User: The target is a DUF4286 family protein from Pseudomonadota: MSVAPHLLVVAVQVDPAVEKDWNDWYDKVHLPDIAGCPGFLSGARYQSVDEKGERHYLTVYELSNPDALKTSEFAKLRGWGPFVGKVTYTSRCYSRLTGEKAGS

The starting minibinder is: NEEEDAGLSPEEREKNRMKRIVMRAINPVQVPLWPINKTLIRIDRMLARLAKAGLSGSRRGRFLTRRQRFLEKIQSFLLDILDALEEYHNN

Predicted complex (target, then binder):
């Protein structure tokens, strides 16, 4: 398995009032939908709690090429759906500079 | 918001304030995209069924194709705005 050439990285904080429903939707609907788009190789979600006790979410999608973000499939599925207004986020595509796998 | 900015330099406070403003601008762009995209998905399914029946050139097929193109123009316009706002928010 090679290191992916591109990533879409989405960092999110969500209104605690909807956090449970948002996580259920993301895990059951949004992540599979996006990760199934052409040019998406995988998708995974992560969480962290900062020094102030606030929860931060991160989604990392592996892409075969940056044009994965320009398909009609992705255009129809991107976005926060019913949770618009309840999240604060950044979204950025990164291109691999170098790659190495530990112990392979 | 004042609590989020506590202990920050004036420059950091202004950057955080601008990010909150841009986030408020992102939301109204995203609101109409959701129903537009749901409609486009439904149209895709309807056109696929008509194509399977050999009816893409029918009156209904032509109507759905015209509606699809109209909604795709609106979608593209909103996505261009969204991409620009997200790029600003990232920095």

Where do they meet?

Expert: The site spans target residues 75 to 92: helical A75 to L77, a loop including R78, W80, P82 and V84, and a strand from V87 to R92. All structures and binding changes here are computed predictions, not observations.

On the binder's first helix, M23 and I26 rest against target Y89, while Q30 hydrogen-bonds to that tyrosine and the target's W80 backbone. Binder N27 and W34 cover the loop, and binder N37, L40, I41 and D44 surround target K76. On the second helix, L79, D83 and E86 meet target R78, and the binder's last residues follow the strand.

User: If we introduce E86A+E87N into the binder, should we expect it to improve?

Expert: No, expect a large decline. Binder E86 forms a salt bridge with target R78 and a hydrogen bond with target Y89. Alanine still touches the tyrosine but can make neither bond. Although binder N87 reaches target T90 and S91, the pose shifts and binder M23 and I26 leave the strand. Losing the E86 carboxylate is a plausible cause, though the mutations are not separated.

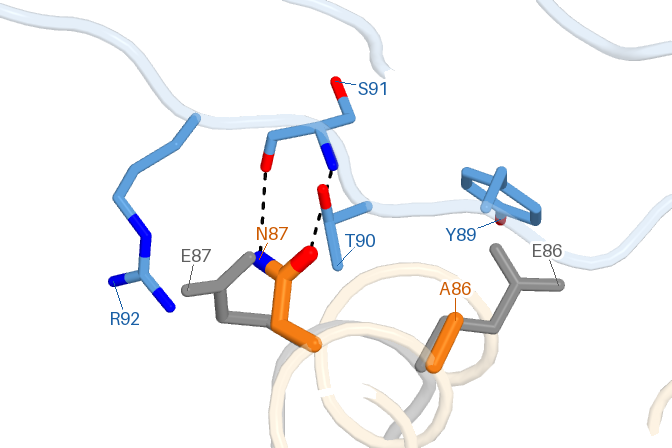
E86A+E87N is shown by target Y89, T90, S91 and R92, with the old binder laid onto the new pose, old side chains gray, new ones orange and target residues blue. These views use one predicted model apiece and draw its polar contacts as dashes; a bond that most other predictions lack is treated as absent in the text.

User: Does binding get worse or better with W34Y+H89R?

Expert: Most likely neither. Binder Y34 covers target G81 and P82 as tryptophan does, suggesting either ring suits that loop. Binder R89 keeps the hydrogen bond to the target's Y89 backbone and adds packing along the strand. Meanwhile, binder M23 loses its contacts and Q30 its bond to target W80, so gains and losses may cancel.

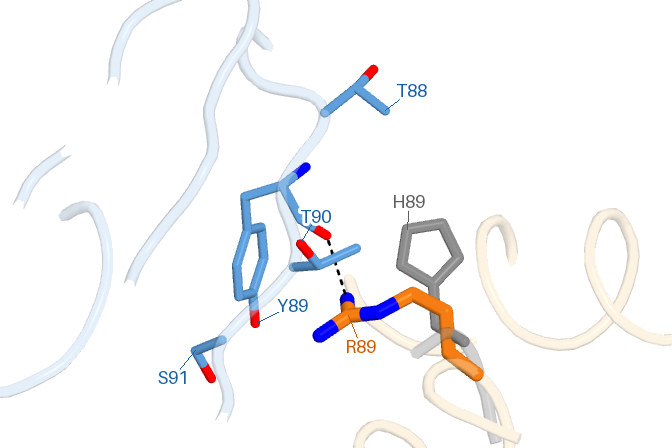
H89R appears beside target T88, Y89, T90 and S91.

User: Is E86D+E87D+N91Y worth pursuing for binding?

Expert: No, it is predicted to bind worse. Binder D86 keeps the bonds to target R78 and Y89 but, being one carbon shorter, no longer lies against the tyrosine. Binder D87 loses a marginal contact with target R92, and binder Y91 only grazes that arginine, where asparagine makes a hydrogen bond. New contacts with target K52 and T88 apparently do not compensate.

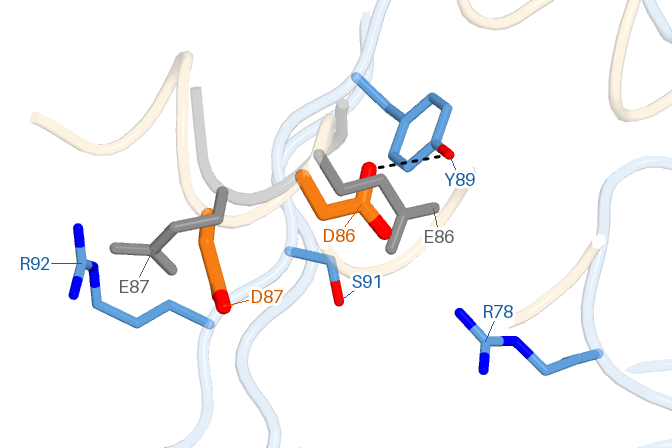
E86D+E87D is drawn with target R78, Y89, S91 and R92.

User: Does I26A+S56T+E87R hold the target more tightly?

Expert: Seemingly not; its predicted grip loosens greatly. Trimming binder I26 to alanine removes its contact with target Y89, and binder M23 slips off target T88. Neither T56 nor R87 on the binder makes a lasting contact. Lost hydrophobic cover over the strand is a reasonable suspect, but this round does not isolate it.

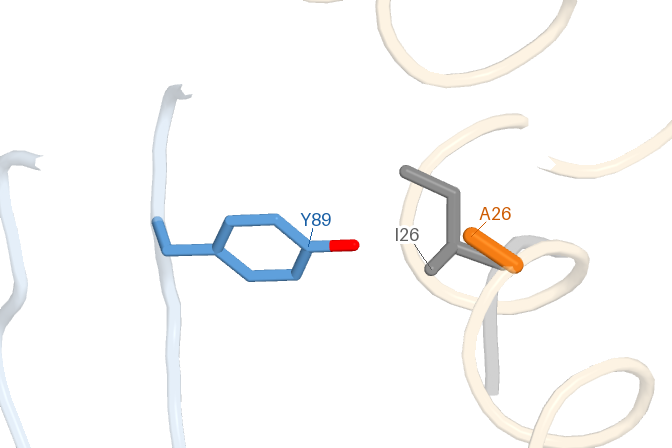
I26A is shown next to target Y89.

User: Real talk, is L40F+E87L good or bad news for binding?

Expert: Bad news: predicted binding suffers badly. Binder F40 sits against target K76 as leucine does, and binder N37 even gains a hydrogen bond to that lysine's backbone. E87L gives up only a faint touch on target R92. These contacts do not explain the drop.

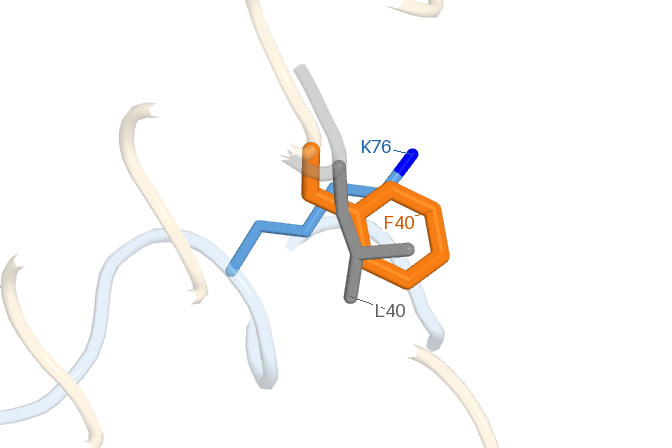
L40F is shown beside target K76.

User: Say whether I41S+E86D raises binding.

Expert: It doesn't; it sharply lowers predicted binding, and no reliable pose emerges. In the current lead, still the starting design, I41 leans on target K76 and E86 links target R78 and Y89. A small polar serine and a shorter acid could weaken both patches at once.

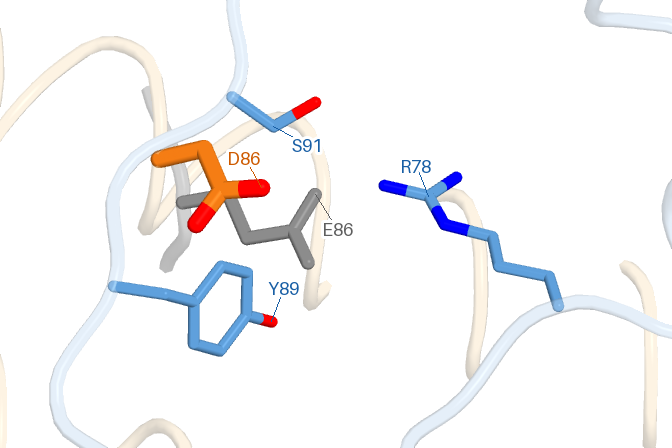
E86D appears with target R78, Y89 and S91.

User: Should we expect an improvement from V31R+W34Y?

Expert: Yes, improvement is expected, and this becomes the current lead. Binder V31 hardly reaches target V84, whereas the longer arginine lies against it. Binder Y34 preserves the contact with target G81 and P82, and binder H89 picks up target T90. Since W34Y also appears in a neutral round, V31R may be the contributor, though it is not tested alone.

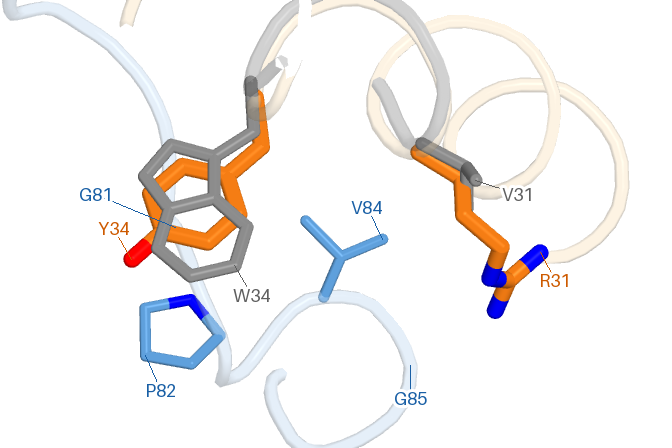
V31R+W34Y is drawn with target G81, P82, V84 and G85.

User: Is binding better or worse after adding A6E+F63R+H89R?

Expert: Most likely neither, by the prediction, so the current lead stays. Binder positions 6 and 63 have no persistent contact before or after. Binder R89 does what histidine does, bonding to the target's Y89 backbone and touching target T90, which fits a flat result.

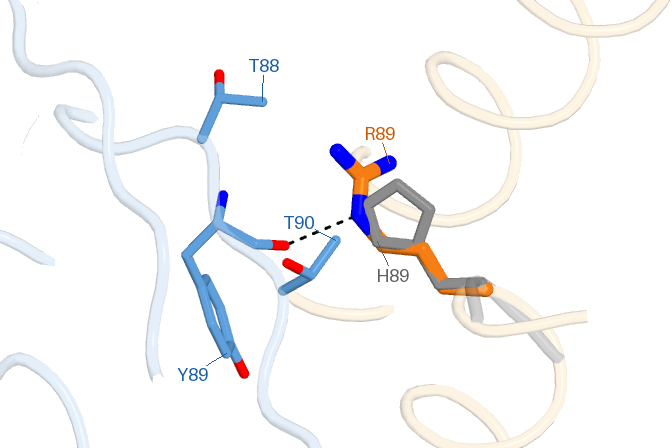
H89R is shown along target T88, Y89 and T90.

User: Is L8D+E86S worth pursuing?

Expert: No, it is predicted to bind far worse and cannot be placed with confidence. Binder L8 only brushes target K52, while binder E86 engages both R78 and Y89 on the target. Serine lacks glutamate's charge and reach, making E86S the likelier cause.

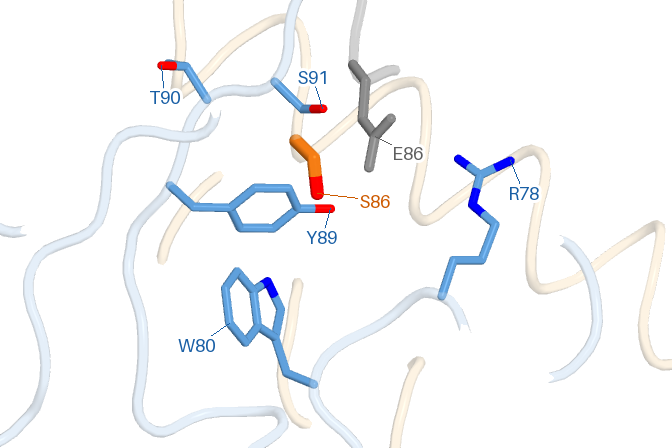
E86S is laid onto the earlier design's pose, near target R78, W80, Y89, T90 and S91.

User: Does L79I+L82A+E86D hold on more tightly?

Expert: Seemingly not; its modelled grip is much looser, with no dependable pose. In the current lead, L79 rests on target A75 and R78, and binder L82 lightly touches target R78 and Y89. Reshaping one leucine, truncating the other and shortening the acid may together undo the fit around the target's arginine.

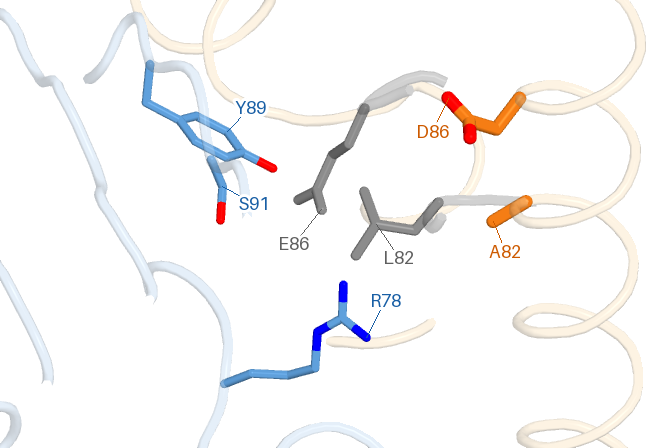
L82A+E86D is laid onto the earlier design's pose, beside target R78, Y89 and S91.

User: Is A25L+P28V+H89R good or bad news for binding?

Expert: Good news: predicted binding rises, and all three mutations join the current lead. Binder positions 25 and 28 make no steady contact in either form, and binder R89 keeps the backbone bond to target Y89 while losing target T90. The new contact is a hydrogen bond from binder N27 to the target's G85 backbone. Proline disrupts helical hydrogen bonding, so replacing P28 may settle the first helix and position its neighbour. That is an inference, and A25L could also contribute.

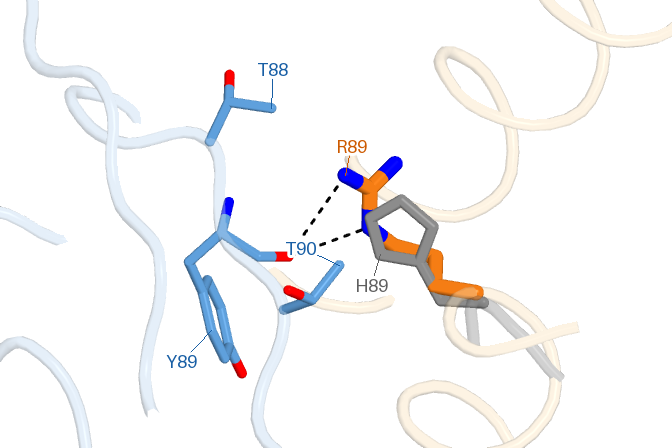
H89R appears next to target T88, Y89 and T90.

User: Say whether M23S+N90Y raises binding.

Expert: It doesn't; it lowers predicted binding. Binder S23 loses methionine's packing against target T88 and Y89. Binder Y90 trades asparagine's hydrogen bonds with target S91 and R92 for one with target Y94 and a contact with target T90. Binder E87 gains a salt bridge to target R92, but binder N27 loses its bond to target G85. The losses seem to outweigh the gains.

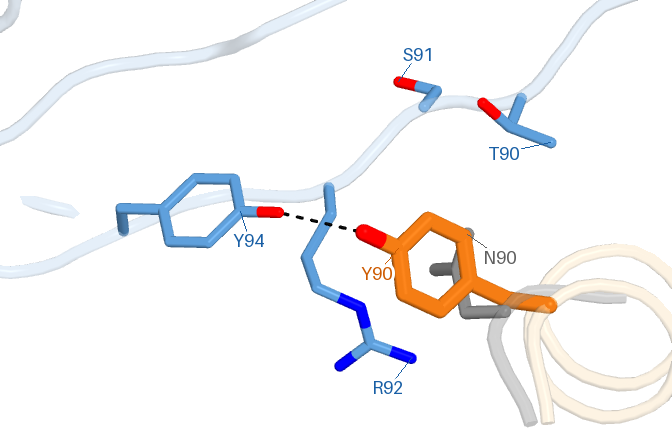
N90Y is drawn among target T90, S91, R92 and Y94.

User: If we introduce Q30M+I41L+E86Y, should the binder improve?

Expert: No, expect a steep decline, along with a different pose. Binder M30 touches target V84 and G85 but cannot reproduce glutamine's hydrogen bonds. Binder L41 loses target K76, and binder Y86 lies on the strand without the salt bridge to target R78. Three anchors change together, so none can be singled out.

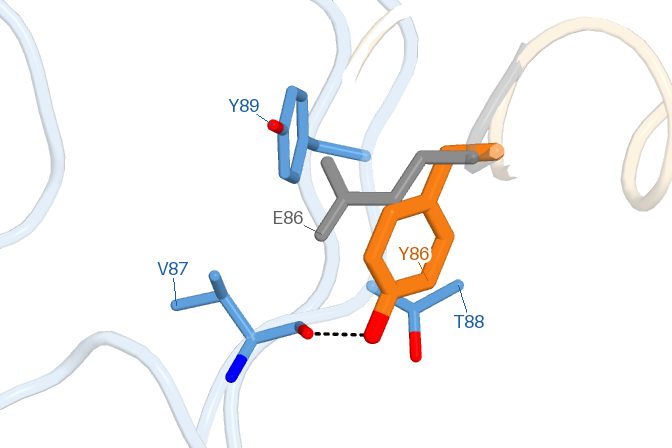
E86Y is shown by target V87, T88 and Y89, with the old binder laid onto the new pose.

User: Does N27E+Q30N make binding worse or better?

Expert: Much worse, most likely, and the prediction gives no trustworthy pose. In the current lead, N27 bonds to the target's G85 backbone, and Q30 spans target W80 and Y89. Asparagine may be too short for that span, while a glutamate side chain at binder position 27 brings a charge and no hydrogen-bond donor.

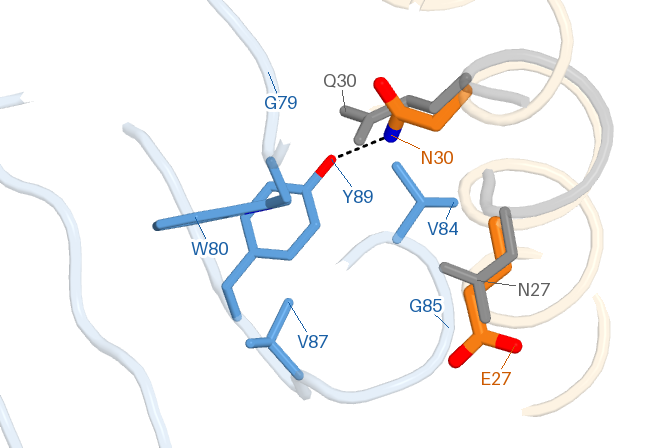
N27E+Q30N appears with target G79, W80, V84, G85, V87 and Y89.

User: Is L79K+E86D+N90H worth pursuing for binding?

Expert: No, it is expected to bind far worse, and its placement is uncertain. Binder L79 lies against target R78, so lysine there could repel the arginine just as E86D shortens a partner acid. Histidine may also fail to copy the bond from binder N90 to the target's S91 backbone.

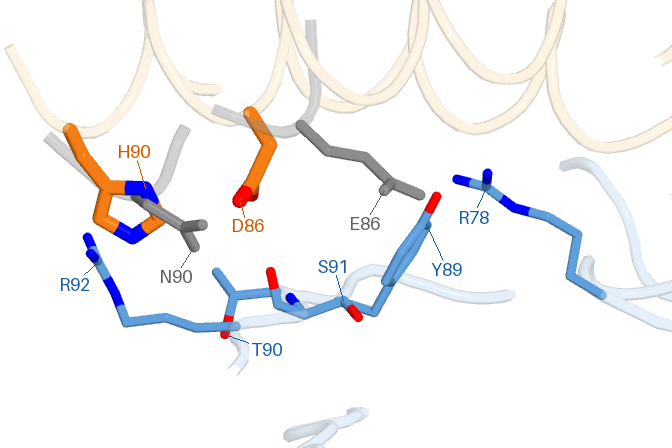
E86D+N90H is laid onto the earlier design's pose, near target R78 and Y89 through R92.

User: Does N37S+E86R+N90I grip the target more tightly?

Expert: Seemingly not; its computed grip weakens greatly, leaving no convincing pose. E86R puts a positive charge where an acid pairs with target R78. Serine may fall short of the bond from binder N37 to the target's A75 backbone, and isoleucine lacks the amide of binder N90. Any of these could contribute.

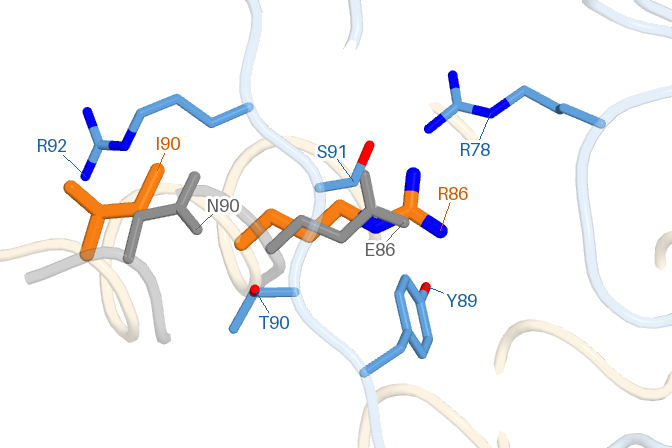
E86R+N90I is laid onto the earlier design's pose, beside target R78 and Y89 through R92.

User: Which design is best overall?

Expert: The one carrying A25L+P28V+V31R+W34Y+H89R, which is predicted to bind far better than the start, with a confidently modelled interface. Its sequence is: NEEEDAGLSPEEREKNRMKRIVMRLINVVQRPLYPINKTLIRIDRMLARLAKAGLSGSRRGRFLTRRQRFLEKIQSFLLDILDALEEYRNN

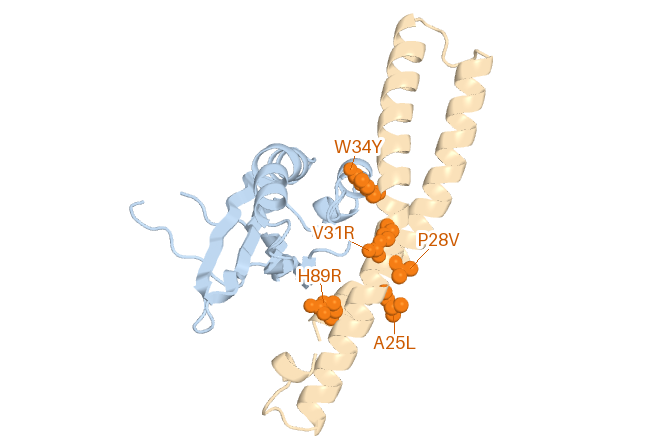
The whole final complex shows the target in pale blue, the binder in pale orange and side chains that differ from the start as orange spheres.

User: What does this target want from a binder?

Expert: The predictions favor acids and aliphatic side chains around the target's positive charges: binder D44, L40 and I41 at target K76, and binder D83, E86 and L79 at target R78. Glutamate at binder position 86 also reaches target Y89. Every variant replacing it fares worse, even with aspartate, although each carries other mutations.

Along the target's strand, they favor hydrophobic bulk at binder positions 23 and 26, with histidine or arginine at 89. Over the loop, they favor an aromatic ring at binder position 34, and possibly arginine at 31 and no proline at 28. The binder's amides N27, Q30, N37 and N90 supply hydrogen bonds to the target's backbone.

The predictions argue against shrinking the hydrophobic contacts, replacing those amides or placing positive charge near target R78. Binder E87 also merits caution, since all variants changing it decline despite its slight contact.